# Mutations in a nanobody against a Bacteroides GIY-YIG domain-containing protein

Target sequence: MAKLDEVLKLVRLYEEKYRHPNLTRFLVSNKYDLFPEKENMENSWPQCYPYADRPGAYLIMDDNDNVLYIGKSSVAIGGRLGSYFCYDDERKCRVRSPYWSTSPKYIVSIAVPFDSAFECAALEEFLLANVQTTDNSVFQR

Starting nanobody, numbered sequentially along the chain: QVQLVESGGGLVQAGGSLRLSCAASGFTFSIRNTYWYRQAPGKEREWVAAIAYDGDDTEYADSVKGRFTISRDNAKNTVYLQMNSLKPEDTAVYYCYVYNGKEYWGQGTQVTVSA

The two are predicted to dock like this:
């Protein structure tokens, strides 16, 4: 089971090994809380997903920072994240699929530069080649 | 010189439809992803929809998914936003955006949805 810290080390390793040091670095968000305990907490539902309007990769994690799923968008991370989460009747977060191995809790987004949006696919492939997630095989695509 | 010019805004009743256009010039439109944003009075500008340079991928903010459709015509250097089932909370200035070495924004087009 991959932990958030392990995946973030791999993101930096990708940059160190395969990107010129003068290129704009990937942006890594703080953890976003899908199910905040209190209303109006920073970086939490129902605020906009981190880097929602950027191309990049995203990590969906459980309450113990186990990385459940790694995905990407070549245009806008926030649209792809909407495939997994939506509003319930009280505007709280609802998980769309019942098939998660454990309950999703946190998101981290990794924005790639607009000029190299194609790197989201390379980054996703690199991460998935080097870690095991619990749910990528469940949500094929 | 890069230019983005939005059009198609106006006043419409709730439940109605509008189609926005953004005409692009001064850069190679067909190699750039394009975005729609909106800004309501007193609020931060927010992302609405995005479309890949070739039209193969589209993404929408949760608040508009299922109601709005982004599309593009690379032969006409134009991106569109079809807005259906409009609600008063869709009232905003709508902006077209592209990144081409730096950020470029259109001047915006006002959309007003009355109850």
């Amino acid at each position: 089971m991959a932990k958030l810290d392990e995946v973030l080390k791999l993101v930096r390793l990708y940059e160190e090994k395969y990107r010129h040091p003068n290129l704009t670095r990937f942006l890594v968000s703080n953890k976003y809380d899908l199910f905040p305990e209190k209303e109006n907490m920073e970086n939490s539902w129902p605020q906009c997903y981190p880097y929602a309007d950027r191309p990049g990769a995203y990590l969906i994690m459980d309450d113990n920072d186990n990385v459940l799923y790694i995905g990407k968008s070549s245009v806008a991370i926030g649209g792809r994240l909407g495939s997994y989460f939506c509003y319930d009747d009280e505007r709280k977060c609802r998980v769309r699929s019942p098939y998660w191995s454990t309950s999703p809790k946190y998101i981290v987004s990794i924005a790639v530069p607009f000029d190299s949006a194609f790197e989201c696919a390379a980054l996703e492939e690199f991460l998935l080649a080097n870690v095991q997630t619990t749910d990528n095989s469940v949500f094929q695509r | 010189q890069v230019q983005l010019v939005e059009s198609g805004g106006g006043l419409v009743q709730a439940g109605g439809s509008l189609r926005l256009s953004c005409a692009a010039s001064g850069f190679t439109f067909s190699i750039r992803n394009t975005y729609w944003y909106r800004q309501a009075p007193g609020k931060e500008r927010e992302w609405v929809a995005a479309i890949a340079y070739d039209g193969d991928d589209t993404e929408y903010a949760d608040s508009v998914k299922g109601r709005f459709t982004i599309s593009r015509d690379n032969a006409k250097n134009t991106v569109y936003l079809q807005m259906n089932s409009l609600k008063p909370e869709d009232t905003a200035v709508y902006y077209c955006y592209v990144y081409n070495g730096k950020e470029y924004w259109g001047q915006g087009t006002q959309v007003t949805v009355s109850a």

All structures and binding outcomes here were predicted computationally, not measured.

Trial 1. The nanobody was given R32->K and N33->T in CDR1, and I51->T in CDR2. R32 had formed a salt bridge with target D115, N33 had hydrogen-bonded to the backbone of target S74 and rested against V75, and I51 had grazed that valine. The variant was predicted to perform worse than the starting design, which remained the baseline. No reliable pose emerged to show why.

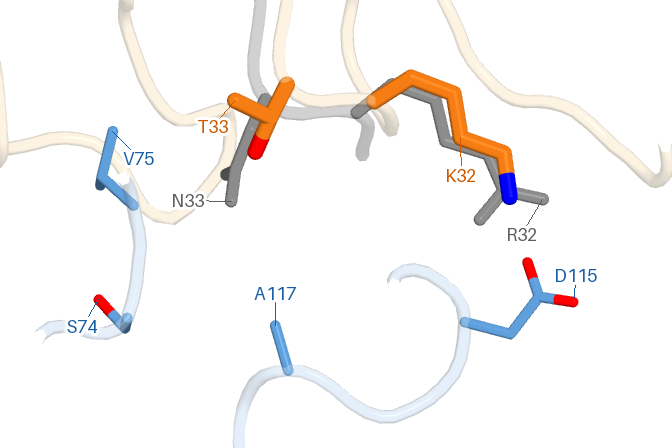
N33->T and R32->K near target S74, V75, D115 and A117, with old side chains gray, new ones orange and target residues blue. Only one of the repeated predictions is pictured each time, with dashes for its possible hydrogen bonds; a bond that most other predictions lack is treated as absent in the text.

Trial 2. A52->S changed a CDR2 residue that lightly touched target V75. The modelled binder outperformed the baseline and replaced it. Serine made the same faint contact, so the contacts did not explain the gain.

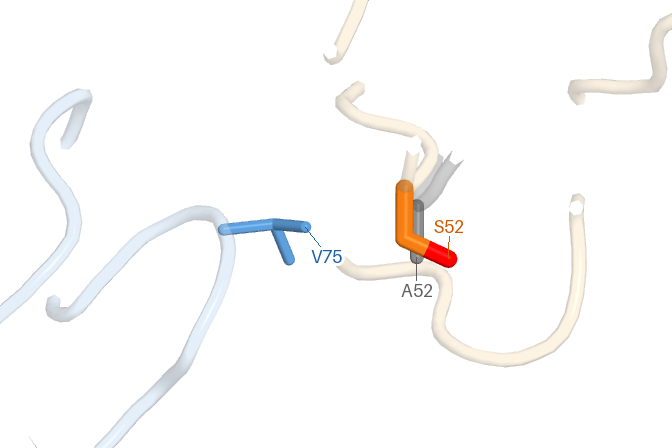
A52->S beside target V75.

Trial 3. Y35->Q, A50->R and Y99->W spanned all three CDRs. Y35 had hydrogen-bonded to the backbone of target V75 and packed against V75 and F114. A50 had touched target V75, and Y99 target F114 and D115. The mutations badly hurt predicted binding. The binder could not be placed confidently, possibly because it had lost an aromatic ring and gained a bulky charge beside a hydrophobic patch.

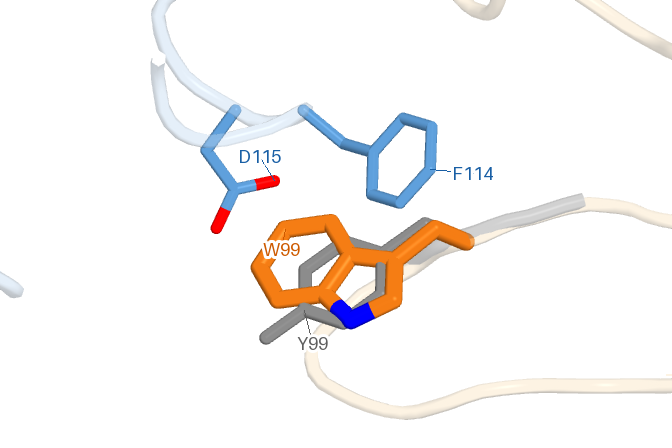
Y99->W overlaid on the baseline pose, with target F114 and D115.

Trial 4. R32->N, A50->I and Y97->F altered residues that had contacted target D115, V75 and F114, respectively. As a result, computed affinity decreased sharply. No pose was dependable. Isoleucine may have crowded a space suited to alanine, though its effect was not isolated.

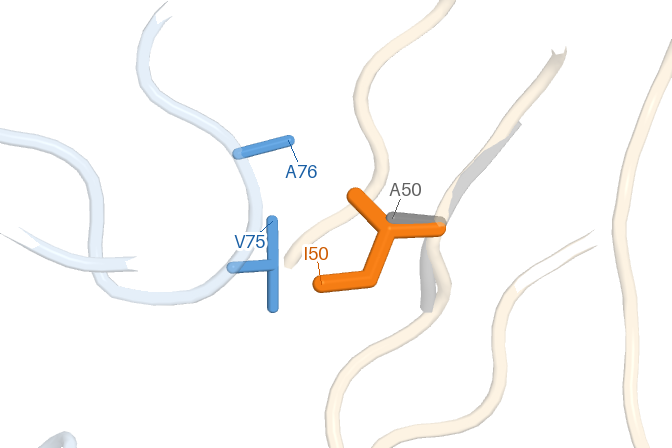
A50->I overlaid on the baseline pose, with target V75 and A76.

Trial 5. D56->S, D57->E and T58->I changed a CDR2 stretch whose only steady contact was a hydrogen bond from D57 to target S74. The set was expected to strengthen binding and joined the baseline. E57 formed a salt bridge with target K72, hydrogen-bonded to target S73 and the S74 backbone, and packed along S73 to V75. Glutamate's extra methylene probably let the carboxylate reach more partners. Binder S56 and I58 made no steady contact but may also have contributed.

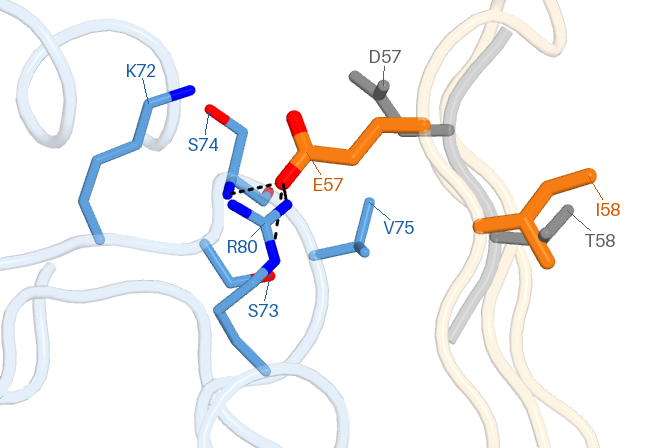
D57->E and T58->I with target K72, S73, S74, V75 and R80.

Trial 6. N33->D, T34->M and G101->F came next. N33 had bonded to the target S74 backbone, T34 had no steady contact, and G101 had brushed target D115. With these mutations, predicted affinity fell steeply. No trustworthy pose was found. Aspartate lacks asparagine's hydrogen-bond donor, which could have cost the backbone bond, and replacing glycine could have strained CDR3.

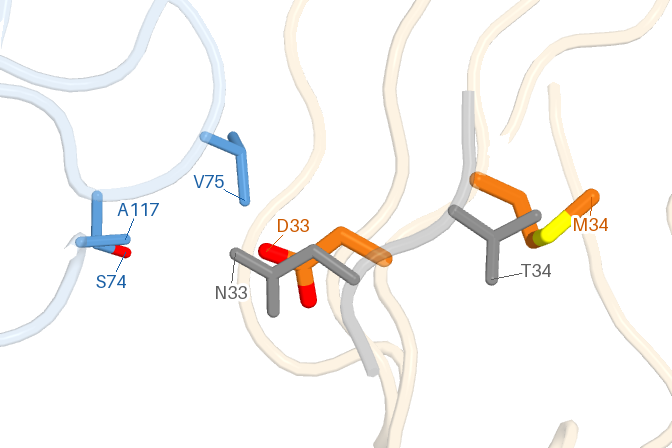
N33->D and T34->M with target S74, V75 and A117.

Trial 7. R32->Y, S52->M and E59->R were combined. In this baseline, R32 only grazed target D115, and S52 target V75. E59 made a salt bridge with target R80, hydrogen-bonded to its backbone and to S73, and lay against target V75, A76, G79 and R80. The variant performed far worse than the baseline in the prediction. Its placement was uncertain, but repulsion between the new arginine and target R80 was a plausible cause.

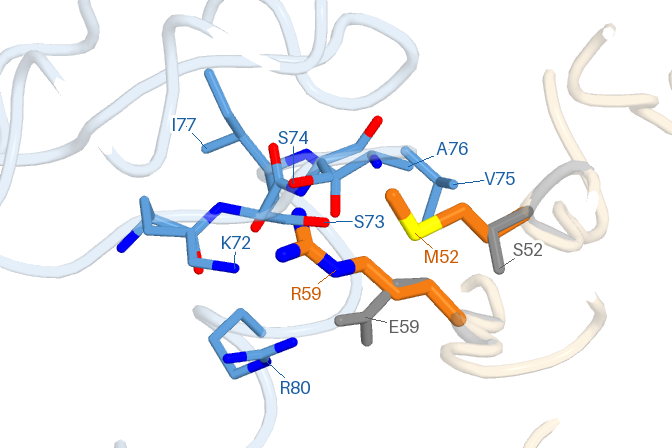
E59->R and S52->M overlaid on the baseline pose, with target residues including S73, V75 and R80.

Trial 8. S52->I alone replaced the serine that skimmed target V75. The modelled binder underperformed the baseline by a wide margin. Isoleucine packed against V75, but binder E57 lost its salt bridge with target K72. Since alanine and serine both fared better, the bulky branched side chain probably disturbed the fit of CDR2.

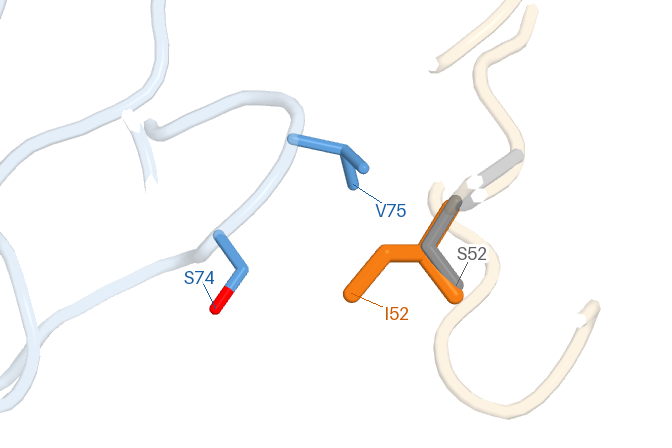
S52->I beside target S74 and V75.

Trial 9. Binding was evaluated for N33->D, I51->K and Y99->I. N33 had engaged target S74 and V75, I51 had grazed that valine, and Y99 had covered target F114 and D115. The combination greatly hurt predicted binding and gave no reliable pose. Losing the amide or the aromatic ring may have mattered, as may charging a position that usually faces the nanobody's core.

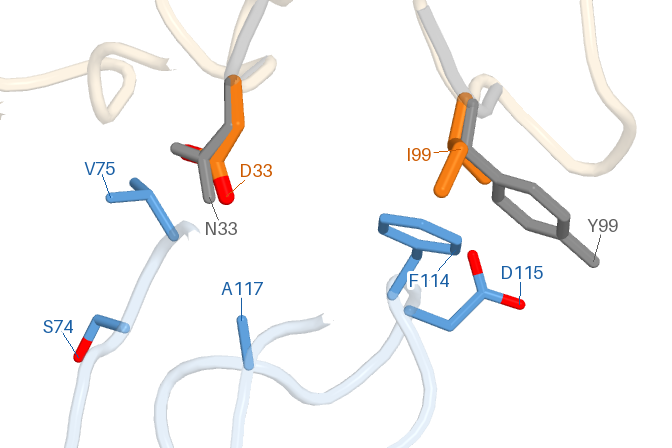
Y99->I and N33->D overlaid on the baseline pose, with target S74, V75, F114 and D115.

Trial 10. E59->F replaced the glutamate that bonded to target S73 and R80. Computed affinity decreased greatly as a result. Phenylalanine still lay against target V75, A76, G79 and R80, but made none of the polar bonds. Binder N33 and A50 also lost their packing against target V75, and binder E57 its bridge to target K72. The glutamate seemed to help seat its neighbours.

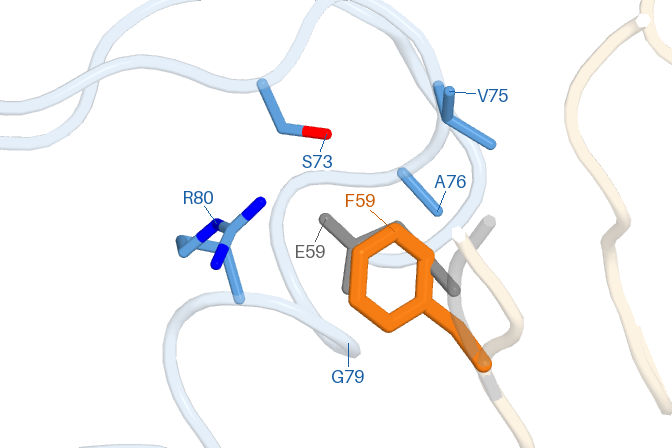
E59->F with target S73, V75, A76, G79 and R80.

Trial 11. The mutations were N33->I, Y35->P and Y99->L. N33 and Y35 had hydrogen-bonded to the target backbone at S74 and V75, and Y99 had rested on target F114 and D115. The set was expected to weaken binding severely. I33 still touched target V75, P35 touched target F114, and L99 kept the tyrosine's partners, but both backbone bonds were gone. Nonpolar contact apparently could not replace them, and proline may have distorted its strand.

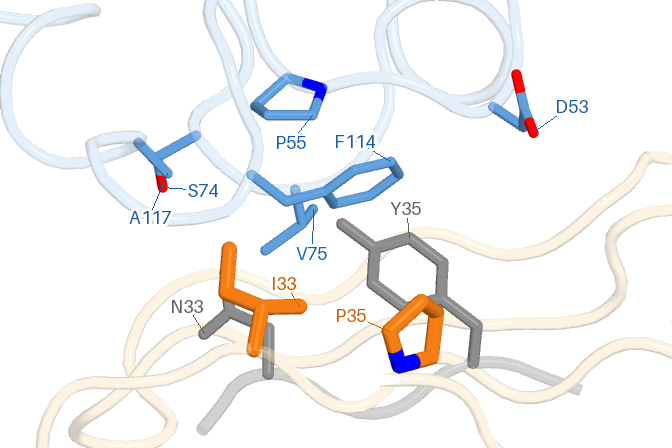
N33->I and Y35->P with target residues including S74, V75 and F114.

Trial 12. R32->K, Y35->D and E59->W were made together. R32 had brushed target D115, Y35 had spanned target V75 and F114, and E59 had paired with target R80. Predicted affinity dropped far below the baseline's, and no pose was convincing. Removing the glutamate might have sufficed, as in trial 10, while a charge at binder position 35 probably suited its hydrophobic partners poorly.

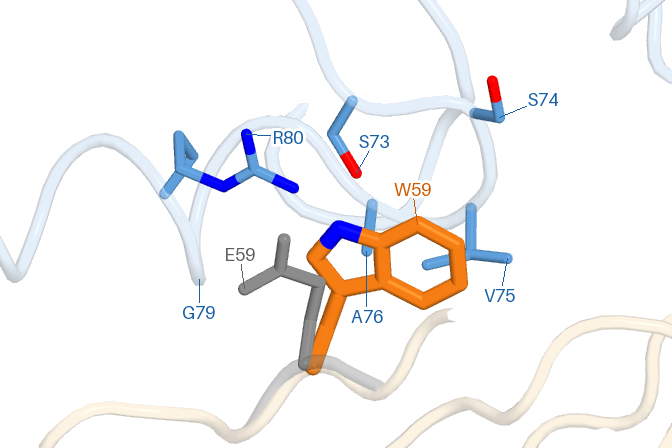
E59->W overlaid on the baseline pose, with target residues including S73, V75 and R80.

Trial 13. Y35->R, A50->L and Y97->F changed three residues gathered around target V75 and F114. The variant was predicted to perform far worse than the baseline. It adopted a different pose, in which R35 hydrogen-bonded to the backbone of target D53 and V75 and touched F114. L50 and F97 swapped partners, now meeting target F114 and V75, respectively. The longer side chains at binder positions 35 and 50 may not have fitted the original arrangement.

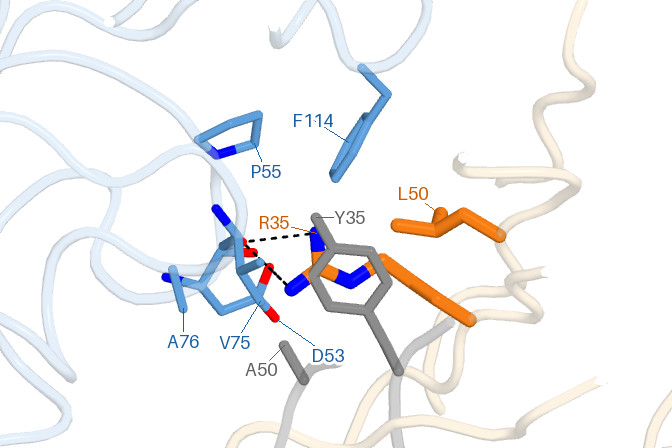
Y35->R and A50->L with target D53, P55, V75, A76 and F114.

Trial 14. S30->R, N33->Y and N100->Q were assessed. Of the old residues, only N33 had steadily contacted the target, at S74 and V75. The modelled binder fell far short of the baseline and had no dependable pose. Tyrosine was perhaps too large to reproduce asparagine's close backbone bond, though the other mutations could not be excluded.

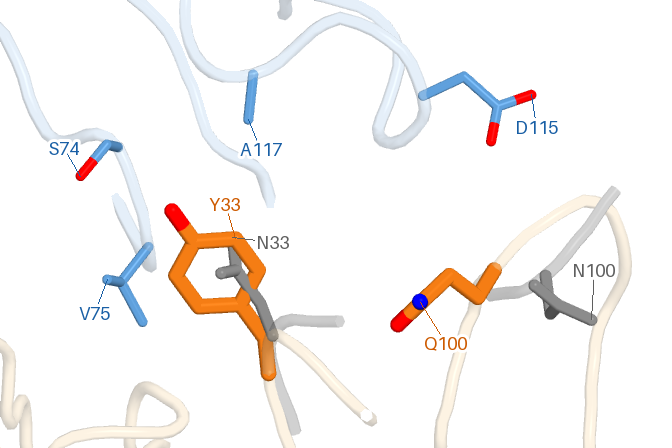
N33->Y and N100->Q with target S74, V75, D115 and A117.

Trial 15. E59->L exchanged the acidic partner of target S73 and R80 for a nonpolar residue of similar size. It severely hurt predicted binding. Leucine kept the packing but not the polar bonds, and binder N33, A50 and E57 lost the same contacts as in trial 10. Binder Y99 gained a hydrogen bond to target D115, while binder K65 approached the like-charged target R96. Together, leucine and phenylalanine implicated the missing carboxylate more than size.

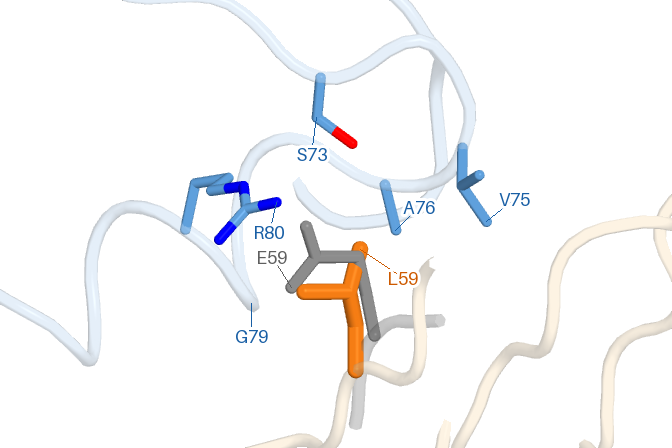
E59->L with target S73, V75, A76, G79 and R80.

Trial 16. I31->S, T34->M and N100->A changed CDR1 and CDR3 residues with no steady target contact. Computed affinity increased, and the variant became the baseline. The new residues made no steady contact either, leaving the gain unexplained. The result suggested that T34->M alone had not caused the loss in trial 6.

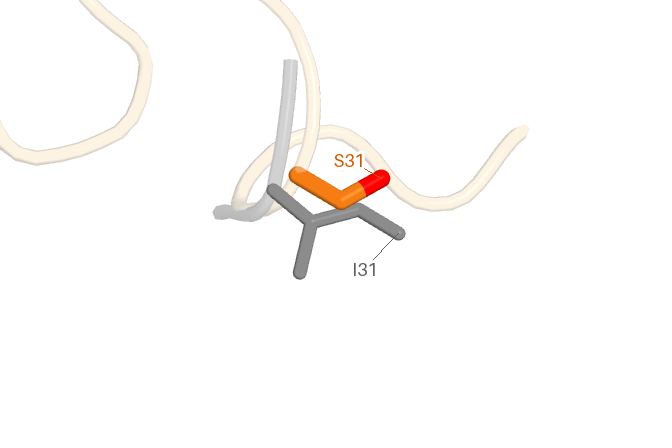
I31->S, with no target residue near enough to draw.

Trial 17. N33->D was combined with two reversions, S56->D and E57->D. N33 had bonded to the target S74 backbone, S56 had no steady contact, and E57 had hydrogen-bonded to target S73 and S74. The mutations were expected to weaken binding greatly. D33 still touched target V75 but lost the backbone bond, and D57 kept only a hydrogen bond to target S74. The missing donor and shorter reach probably both contributed.

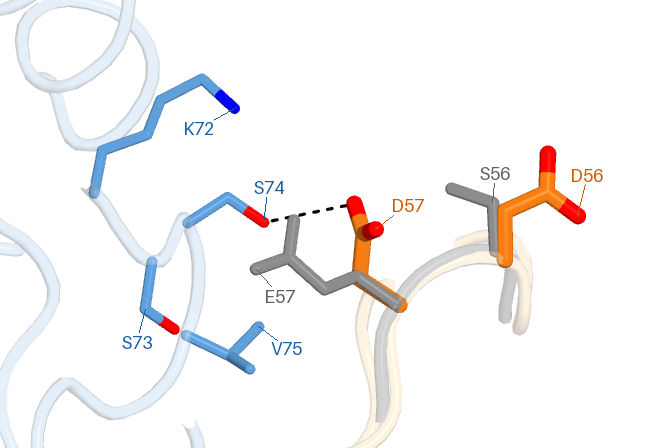
E57->D and S56->D with target K72, S73, S74 and V75.

The best design came from trial 16 and was predicted to bind far better than the start. It carried I31->S, T34->M, A52->S, D56->S, D57->E, T58->I and N100->A.

Final sequence: QVQLVESGGGLVQAGGSLRLSCAASGFTFSSRNMYWYRQAPGKEREWVAAISYDGSEIEYADSVKGRFTISRDNAKNTVYLQMNSLKPEDTAVYYCYVYAGKEYWGQGTQVTVSA

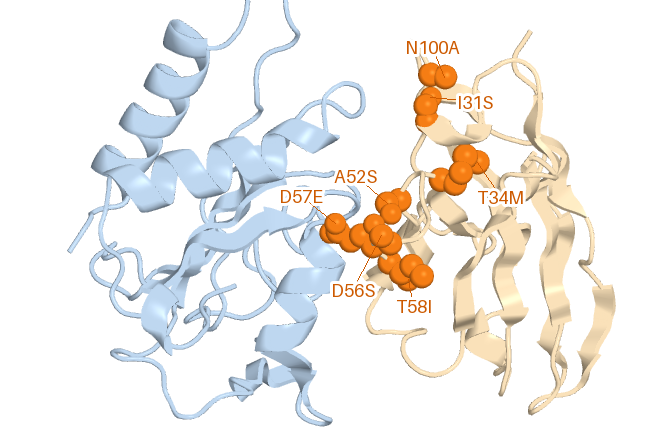
The final complex, with the target pale blue, the binder pale orange and side chains that differ from the start as orange spheres.

The predictions favored a binder that surrounded target V75 and F114 and hydrogen-bonded to the nearby backbone. That meant an amide at binder position 33, tyrosines at 35, 97 and 99, and small residues at 50 and 52, although among these only 52 was mutated alone. Framework Y37 and W47, never varied, met target D53, with W47 also covering target A76, G78 and G79. Binder R32 bridged to target D115 in some models, including the final one.

Glutamates were favored at binder positions 57 and 59, the first bonding to target S73 and S74 and the second lying against target R80. Their salt bridges were absent from the final model, so those pairings were less certain than the preference for glutamate. The clearest things to avoid were a hydrophobic residue at 59 and bulk at 52. Every combination that replaced N33 or Y35, or enlarged A50, was also predicted to bind worse.